# Maturing a nanobody against a recombinase family protein

The target is a recombinase family protein from Eubacteriales. In both proteins, residues are numbered sequentially along the chain.

Target sequence: METPVRIAIYTRVDTADQADIAFNFQERLLEAYAKKQGYEVVVSIRDIGNGLSCDRLGLNALLEISPHQVQGVLVKNVDRIGRDLIQVKNWIEQFETPGRKVLSMDDSMTFIRAIQRS

Starting nanobody sequence: QVQLVESGGGLVQPGGSLRLSCAASGFTYRFPLMGWFRQDPGKEREFVAALDWTGKRKAYADSVKGRFTISRDNAKNTLYLQMNNPKPEDTAVYYCARARYYSSLDDLGAYAYWGQGTQVTVSS

Here is the predicted structure of the unmutated complex.
């Protein structure tokens, strides 16, 4: 039996002012990419924040989603998760610990996972 | 063509119960934050209850805690408000709402998509 990989899409903009246009644009790109890859998008998480910290409401909500319900999260690139690559790596490890995957349109996830904390 | 349609409003006796429903349609994935607000004529909309997509994060206005229960059925894309032991001051138009981004559950400014409302009247 083959079923589609069920994913969340995740977007972030710096401020809430006029954010709908930026969110919609990112979501359209992610939806098109997901369709091409054969992923089923089941939820879209939109965050407001400047990216200096990965302690953000939408990112925290993603950590709480059951791996049964959502097998991955798709971002345009990892700077949507955060601007500090060490913090981004730490968040990715937390998300992937139960067997989920972070997926990116624009990044090499092999490179990102290889970055050392210290 | 995202639509939110409330139903289940009407006249209820104090101490009775009523269940409001909100059917969401016209989208390809689940809404991350949904909630219920209410409004008396001439006043601003007042937060009643909200929850996130997982159902794990819920919030209630102090005036309804212990009497109202919010829930959702993700398979039906339907949000519910169970109103137990309603009081005359609960009389209002009740609106279902969807946030445009993830925020605090009671952040009115985050809610940009609204239903038409359903009247609840609690007899005195």
């Amino acid at each position: 039996m083959e079923t589609p990989v069920r994913i969340a899409i995740y977007t972030r903009v710096d401020t809430a002012d006029q954010a709908d246009i930026a969110f919609n644009f990112q979501e359209r790109l992610l939806e098109a990419y997901a369709k091409k890859q054969g992923y089923e998008v089941v939820v879209s998480i939109r965050d407001i924040g400047n990216g200096l910290s990965c302690d953000r409401l939408g990112l925290n909500a993603l950590l709480e989603i059951s791996p049964h319900q959502v097998q991955g999260v798709l971002v345009k690139n990892v700077d949507r998760i955060g601007r500090d690559l060490i913090q981004v790596k730490n968040w990715i490890e937390q998300f992937e610990t139960p067997g989920r995957k972070v997926l990116s349109m624009d990044d090499s996830m092999t490179f990102i996972r290889a970055i050392q904390r210290s | 063509q995202v639509q939110l349609v409330e139903s289940g409003g009407g006249l209820v006796q104090p101490g009775g119960s009523l269940r409001l429903s909100c059917a969401a349609s016209g989208f390809t994935y689940r809404f991350p934050l949904m909630g219920w607000f209410r409004q008396d004529p001439g006043k601003e909309r007042e937060f009643v209850a909200a929850l996130d997509w997982t159902g794990k994060r819920k919030a209630y206005a102090d005036s309804v805690k212990g009497r109202f229960t919010i829930s959702r059925d993700n398979a039906k894309n339907t949000l519910y408000l169970q109103m137990n032991n309603p009081k005359p001051e609960d009389t209002a138009v009740y609106y279902c709402a969807r946030a445009r981004y993830y925020s605090s559950l009671d952040d009115l400014g985050a809610y940009a998509y609204w239903g038409q409302g359903t009247q609840v009247t609690v007899s005195s």

The binding effects and structures described here are plausible, but all are computed predictions, not measurements.

## CDR3: positions 102 and 100

The first mutant carried Y102L, a replacement in CDR3, the nanobody's third binding loop. It was predicted to be harmful compared with the parent, the best design so far, so Y102 stayed. Leucine is greasy like tyrosine but has no aromatic ring and no hydroxyl. Neither parent nor mutant had a reliably modelled placement on the target, so no contacts were available to explain the drop.

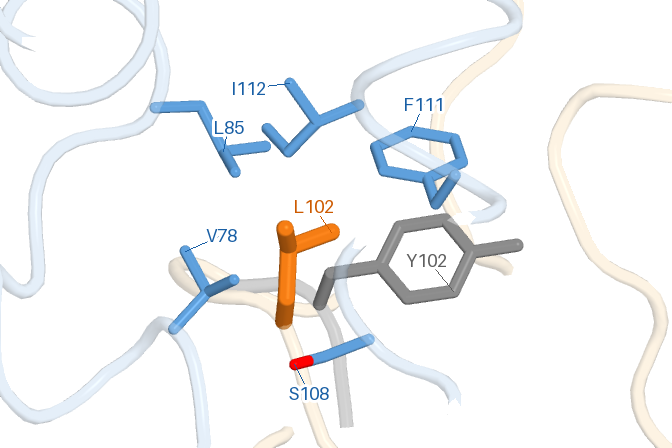
Close-up of Y102L, with the old binder laid onto the new pose: old side chain gray, new one orange, and target residues V78, L85, S108, F111 and I112 blue. Only one of the repeated predictions is pictured each time, with dashes for its possible hydrogen bonds; some don't hold up in repeat predictions, and the text doesn't count them.

Two positions earlier in the same loop, R100F exchanged a long, positively charged side chain for a flat aromatic one. The mutant was predicted to be damaging, and the parent kept its arginine. The loss of charge may have mattered, but with both placements still uncertain, the contacts could not say.

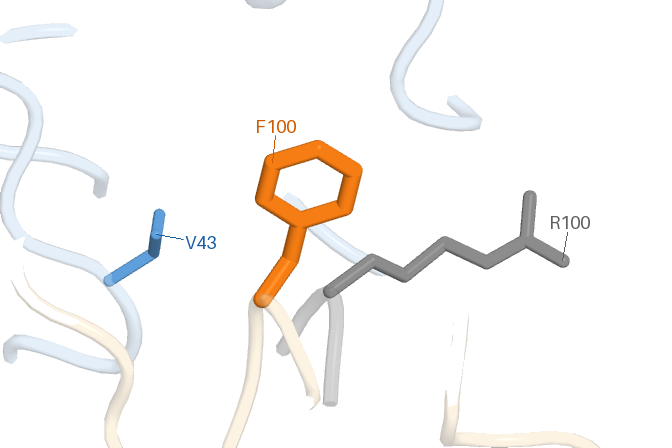
Close-up of R100F, with the old binder laid onto the new pose and target residue V43 drawn.

## CDR2 position 57 and CDR3 position 101

In CDR2, the second binding loop, R57F again replaced a positive charge with an aromatic ring. Predicted affinity fell, and R57 was retained. Neither version was placed with confidence, so the cause remained open.

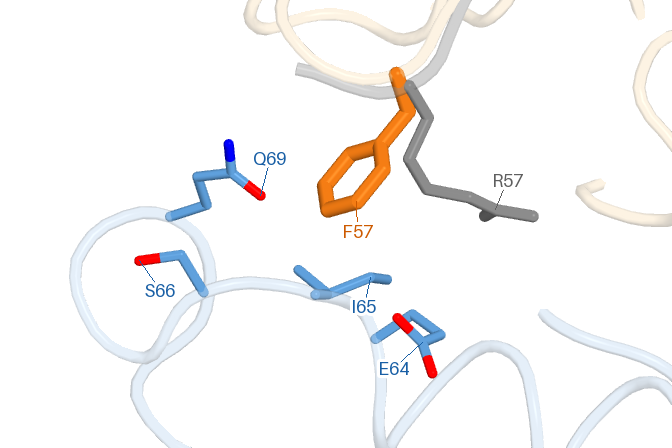
Close-up of R57F, with the old binder laid onto the new pose and target residues E64, I65, S66 and Q69 drawn.

The next mutant returned to CDR3 with Y101I, which swapped an aromatic side chain for a smaller, branched, greasy one. This too was predicted to be harmful, leaving the starting sequence as the parent. Isoleucine lacks tyrosine's ring and hydroxyl, but without a dependable model of either complex, the part played by each could not be judged.

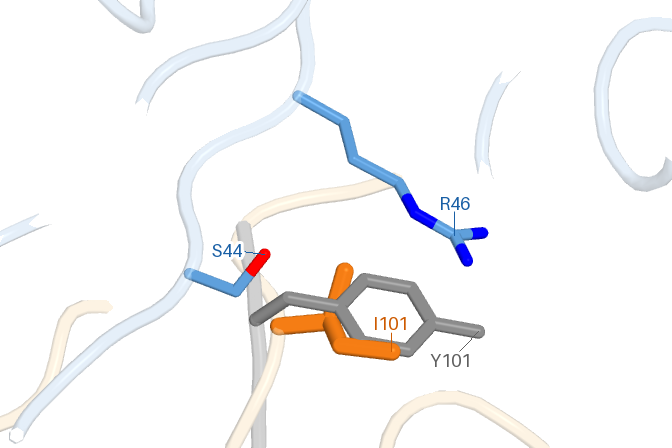
Close-up of Y101I, with the old binder laid onto the new pose and target residues S44 and R46 drawn.

## CDR2: position 54

T54V changed a single CDR2 residue, trading threonine's hydroxyl for a methyl group at almost the same size. It was predicted to be strongly advantageous, and V54 was carried forward in the new parent. The parent's T54 had no reliable placement, whereas V54 was modelled against the target's I45, A61 and I65. These are all apolar residues, so a side chain without a polar group probably suited them better.

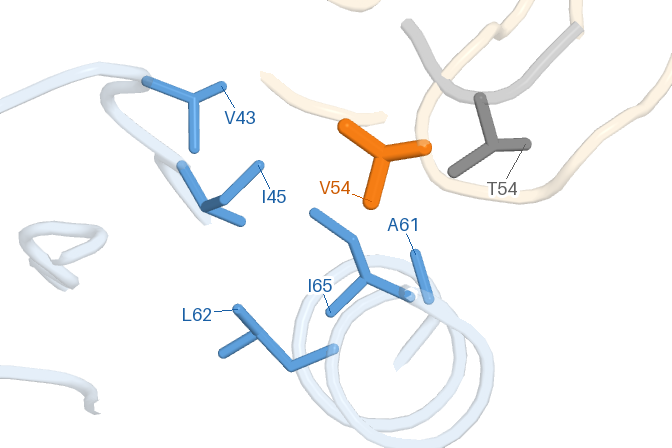
Close-up of T54V, with target residues V43, I45, A61, L62 and I65 drawn.

## CDR1 and CDR3 together

One mutant combined three replacements: Y29F in CDR1, the first binding loop, with R100S and Y102W in CDR3. Together they were predicted to be severely damaging, so none was kept. In the parent, Y29 hydrogen-bonded to the target's E31 and touched E31, V41 and S44. R100 formed a salt bridge with D20, and its backbone hydrogen-bonded to R46. Y102 lay against I45, L57, G58 and A61 and paired backbone to backbone with R46. The mutant had no trustworthy placement. Serine's lack of charge may have contributed, but the three effects could not be separated.

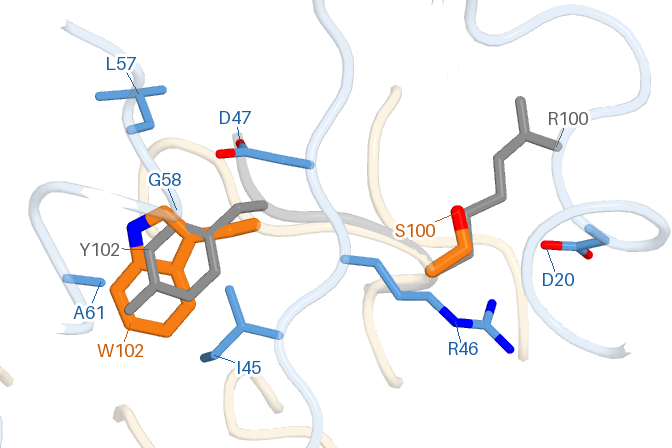
Close-up of Y102W and R100S, with target residues D20, I45, R46, D47, L57, G58 and A61 drawn.

Another triple mutant paired Y29F with V54T in CDR2 and D107N in CDR3. It was predicted to be harmful, and the parent was unchanged. F29 had no lasting contact with the target, and T54 kept I65 but lost I45 and A61. Position 107 touched nothing before or after. Nearby, R30 gained contacts with V42 and V43 and W53 gained one with V42, while R30's backbone pairing with V42 and P32's contact with V43 disappeared. Threonine's polarity may have fitted the apolar pocket less well, although the fall could not be assigned to one replacement.

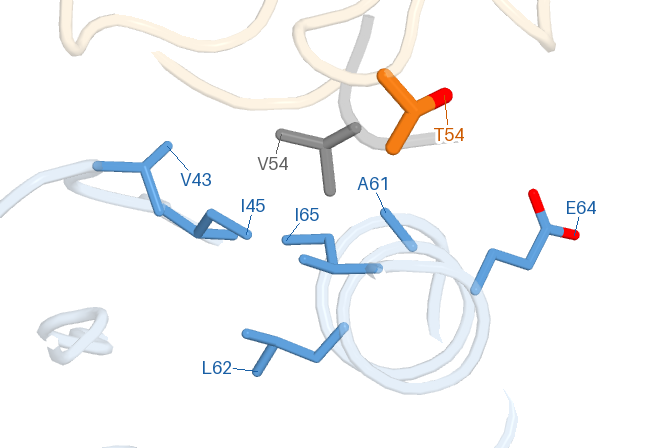
Close-up of V54T, with target residues V43, I45, A61, L62, E64 and I65 drawn.

R100P tested position 100 on its own in the improved parent. It was predicted to be strongly damaging, so R100 remained. The arginine's salt bridge with D20 and its backbone hydrogen bond to R46 had no confident counterpart in the mutant. Proline carries no charge to pair with D20, which probably accounts for part of the loss.

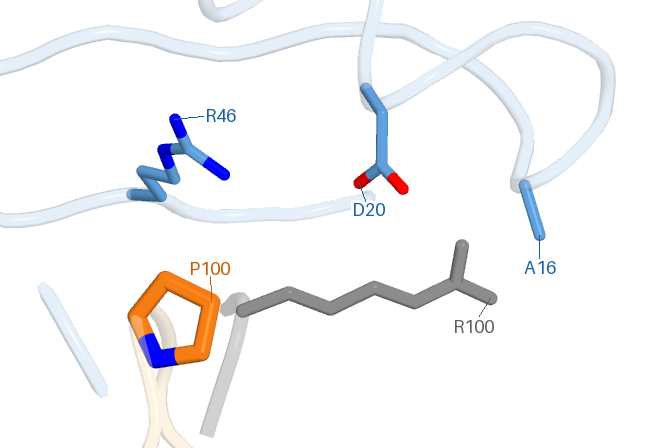
Close-up of R100P, with target residues A16, D20 and R46 drawn.

Y29H, P32L and Y102H then came as a set, two in CDR1 and one in CDR3. Predicted affinity fell steeply, and all three were dropped. The parent's Y29 had bonded to E31, P32 had rested on V43 and I45, and Y102 had covered I45, L57, G58 and A61. No dependable placement survived. Histidine is more polar than tyrosine and perhaps less at home beside the apolar residues near Y102, but the set did not show which replacement did the harm.

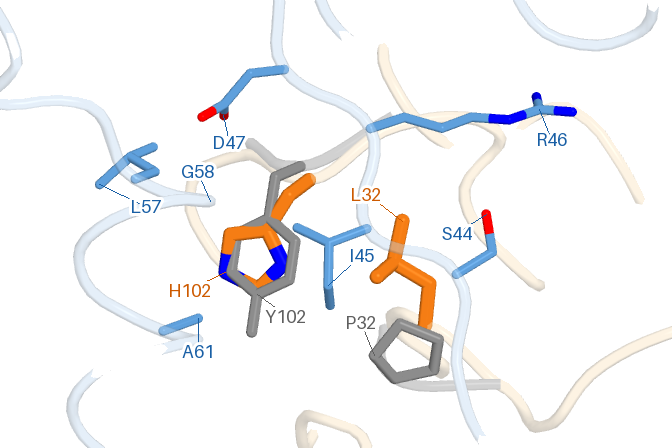
Close-up of Y102H and P32L, with target residues S44, I45, R46, D47, L57, G58 and A61 drawn.

## CDR3: positions 100, 101 and 102

R100I put a greasy, uncharged side chain opposite D20. The mutant was predicted to be damaging, though less drastically than R100P, and the parent stood. I100 still touched D20, and its backbone still hydrogen-bonded to R46, but the salt bridge was gone. R30's backbone pairing with V42 was lost as well. The missing charge pair is the likeliest explanation, since the other contacts at position 100 survived.

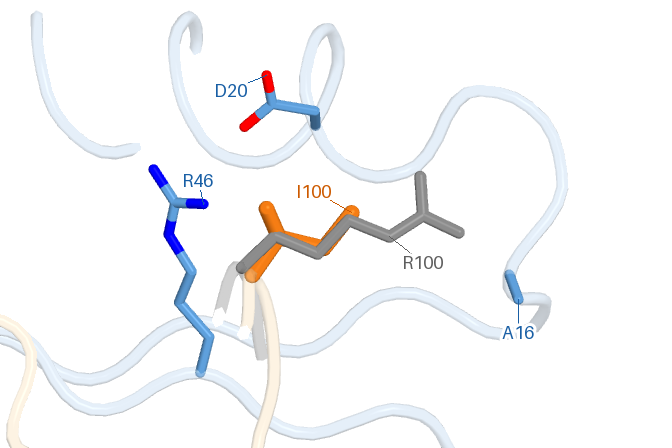
Close-up of R100I, with target residues A16, D20 and R46 drawn.

The next mutant changed three consecutive CDR3 residues: R100E, Y101T and Y102F. It was predicted to be severely harmful, and the parent kept all three originals. Y101 had lain against the target's A16, F23, R46 and I48, between the contacts made by R100 and Y102. None of the replacements had a reliable placement. Glutamate would bring a negative charge towards the negative D20, a plausible source of repulsion, but the shares of the other two changes were unknown.

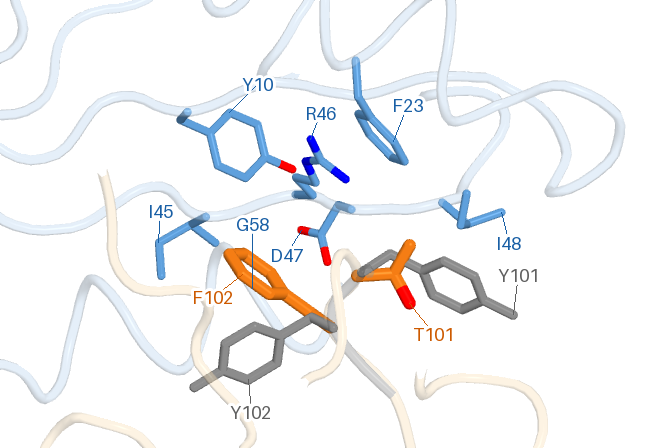
Close-up of Y102F and Y101T, with the variant laid onto the earlier design's pose and target residues Y10, F23, I45, R46, D47, I48 and G58 drawn.

Y101P isolated the middle position. Predicted affinity dropped sharply, and Y101 was kept. The tyrosine's contacts with A16, F23, R46 and I48 were replaced by no confident arrangement. Proline is smaller and has no aromatic ring, so it probably could not cover the same mixed surface.

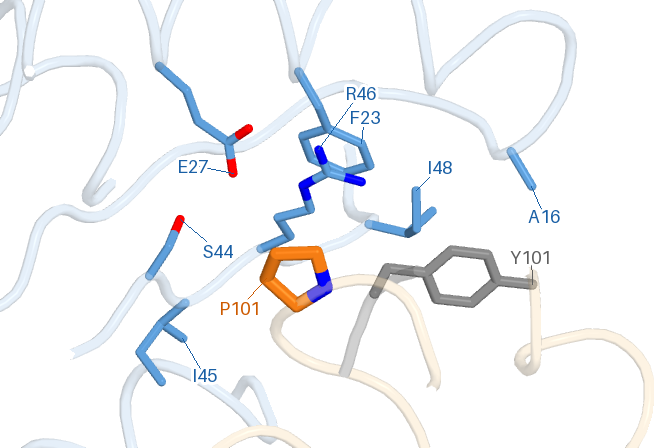
Close-up of Y101P, with the variant laid onto the earlier design's pose and target residues A16, F23, E27, S44, I45, R46 and I48 drawn.

## CDR1 position 33 and CDR3 position 102

L33I, in CDR1, changed only the branching of a greasy side chain. It was predicted to be helpful, and I33 joined V54 in the new parent. Position 33 itself touched no target residue in either version. Around it, Y29 gained contacts with I9 and E27, and the side chain of K56 hydrogen-bonded to the backbone of E64, while Y101 lost A16. The benefit may therefore have been indirect, but the contacts did not show how.

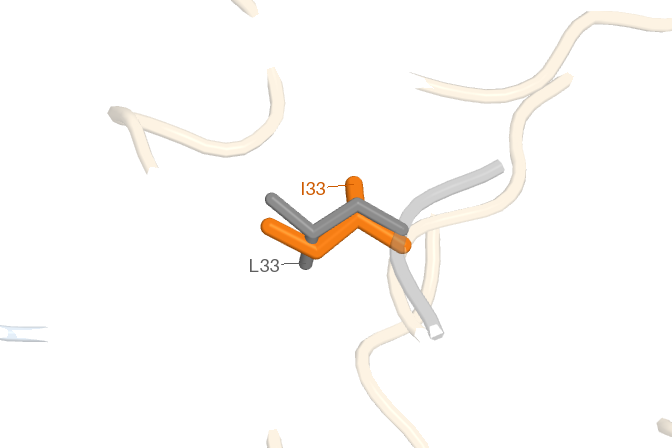
Close-up of L33I, with no target residue close enough to be drawn.

Y102S tested position 102 alone against this parent. It was predicted to be strongly damaging, and Y102 stayed. The tyrosine had covered I45, L57, G58 and A61 and paired through its backbone with R46, but the serine had no dependable placement. Serine is small and polar, so it probably left much of that apolar patch uncovered.

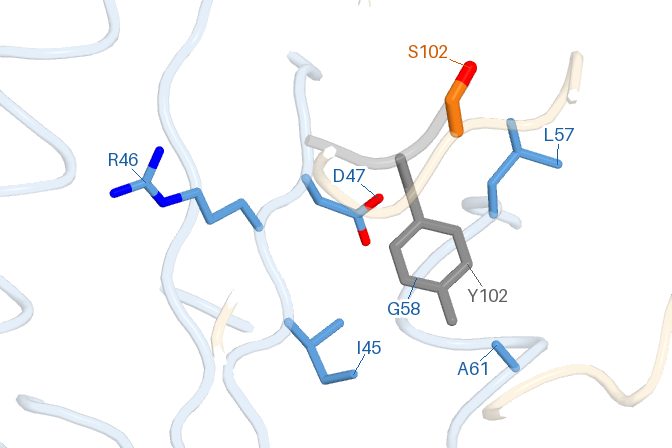
Close-up of Y102S, with the variant laid onto the earlier design's pose and target residues I45, R46, D47, L57, G58 and A61 drawn.

## CDR1 and its CDR2 neighbors

F27Y and Y29R in CDR1 were combined with K58T in CDR2. The trio was predicted to be advantageous, and all three passed into the new parent. Y27 gained a hydrogen bond to the target's E27, which F27 had not touched. R29 gave up Y29's contacts, including the bond to E31, yet R30 now formed a salt bridge with E31 and touched V41. Position 58 made no contact before or after. The added hydroxyl at position 27 and the new charge pair plausibly helped, but no single replacement could be credited.

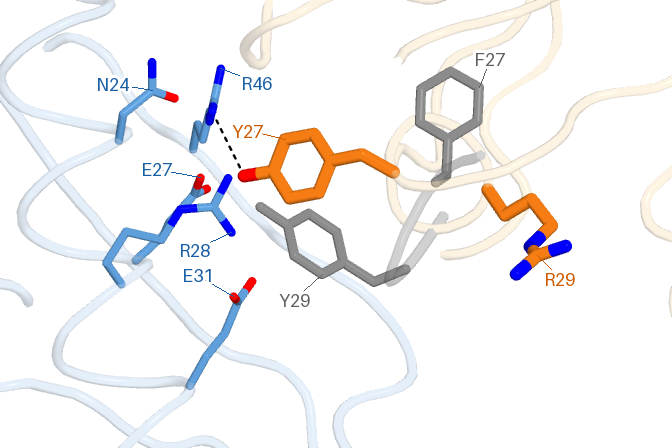
Close-up of Y29R and F27Y, with the old binder laid onto the new pose and target residues N24, E27, R28, E31 and R46 drawn.

R30I and P32N in CDR1 were joined by R57Q in CDR2. This mutant was predicted to be severely damaging, and the parent was left intact. R30 had paired with E31, touched V41 and V43, and bonded backbone to backbone with S44; I30 touched only R46. N32 lost P32's contact with V43, and Q57 lost R57's faint contact with the target's L57. The whole binder shifted, costing Y27 its bond to E27 and F31 its contacts with S44 and R46. Losing the charge opposite E31 may have contributed, but the three changes were not separated.

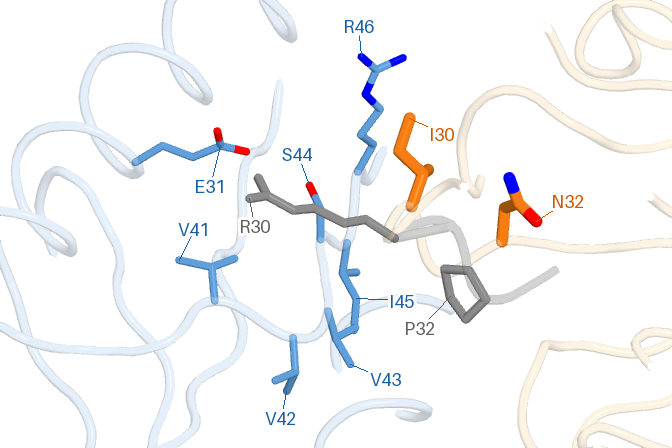
Close-up of R30I and P32N, with target residues E31, V41, V42, V43, S44, I45 and R46 drawn.

The best design overall carried T54V, L33I, F27Y, Y29R and K58T, and was predicted to bind far better than the start.

Final nanobody sequence: QVQLVESGGGLVQPGGSLRLSCAASGYTRRFPIMGWFRQDPGKEREFVAALDWVGKRTAYADSVKGRFTISRDNAKNTLYLQMNNPKPEDTAVYYCARARYYSSLDDLGAYAYWGQGTQVTVSS

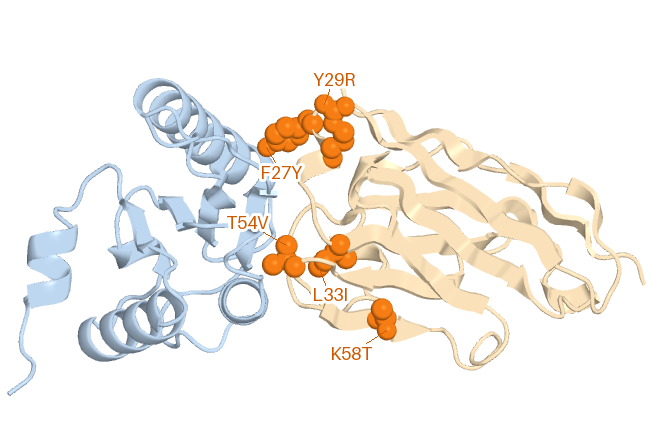
The whole final complex, with the target pale blue, the binder pale orange, and the side chains that differ from the start shown as orange spheres.

## What this target wants from a binder

The predictions favor a small, apolar side chain at position 54, where valine met I45, A61 and I65. At position 102 they favor tyrosine, which covered I45, L57, G58 and A61; leucine and serine were each harmful alone, while tryptophan, histidine and phenylalanine were tried only in combinations. Tyrosine is also favored at 101, beside F23, R46 and I48, over isoleucine or proline.

Acidic residues on the target reward positive charge. Arginine at 100 faced D20, and every replacement there came with a predicted loss, whether alone or in company. Arginine at 30 paired with E31 in the final model, though its replacement was tested only alongside others. The same doubt applies to proline at 32, next to V43, and to tyrosine at 27, near E27.

Position 29 is less clear: its tyrosine touched the target, yet arginine without contacts sat in a better design. Isoleucine at 33 was favored without touching the target at all. The predictions advise against removing the charge at 100, shrinking the tyrosines at 101 and 102, or putting a polar group at 54.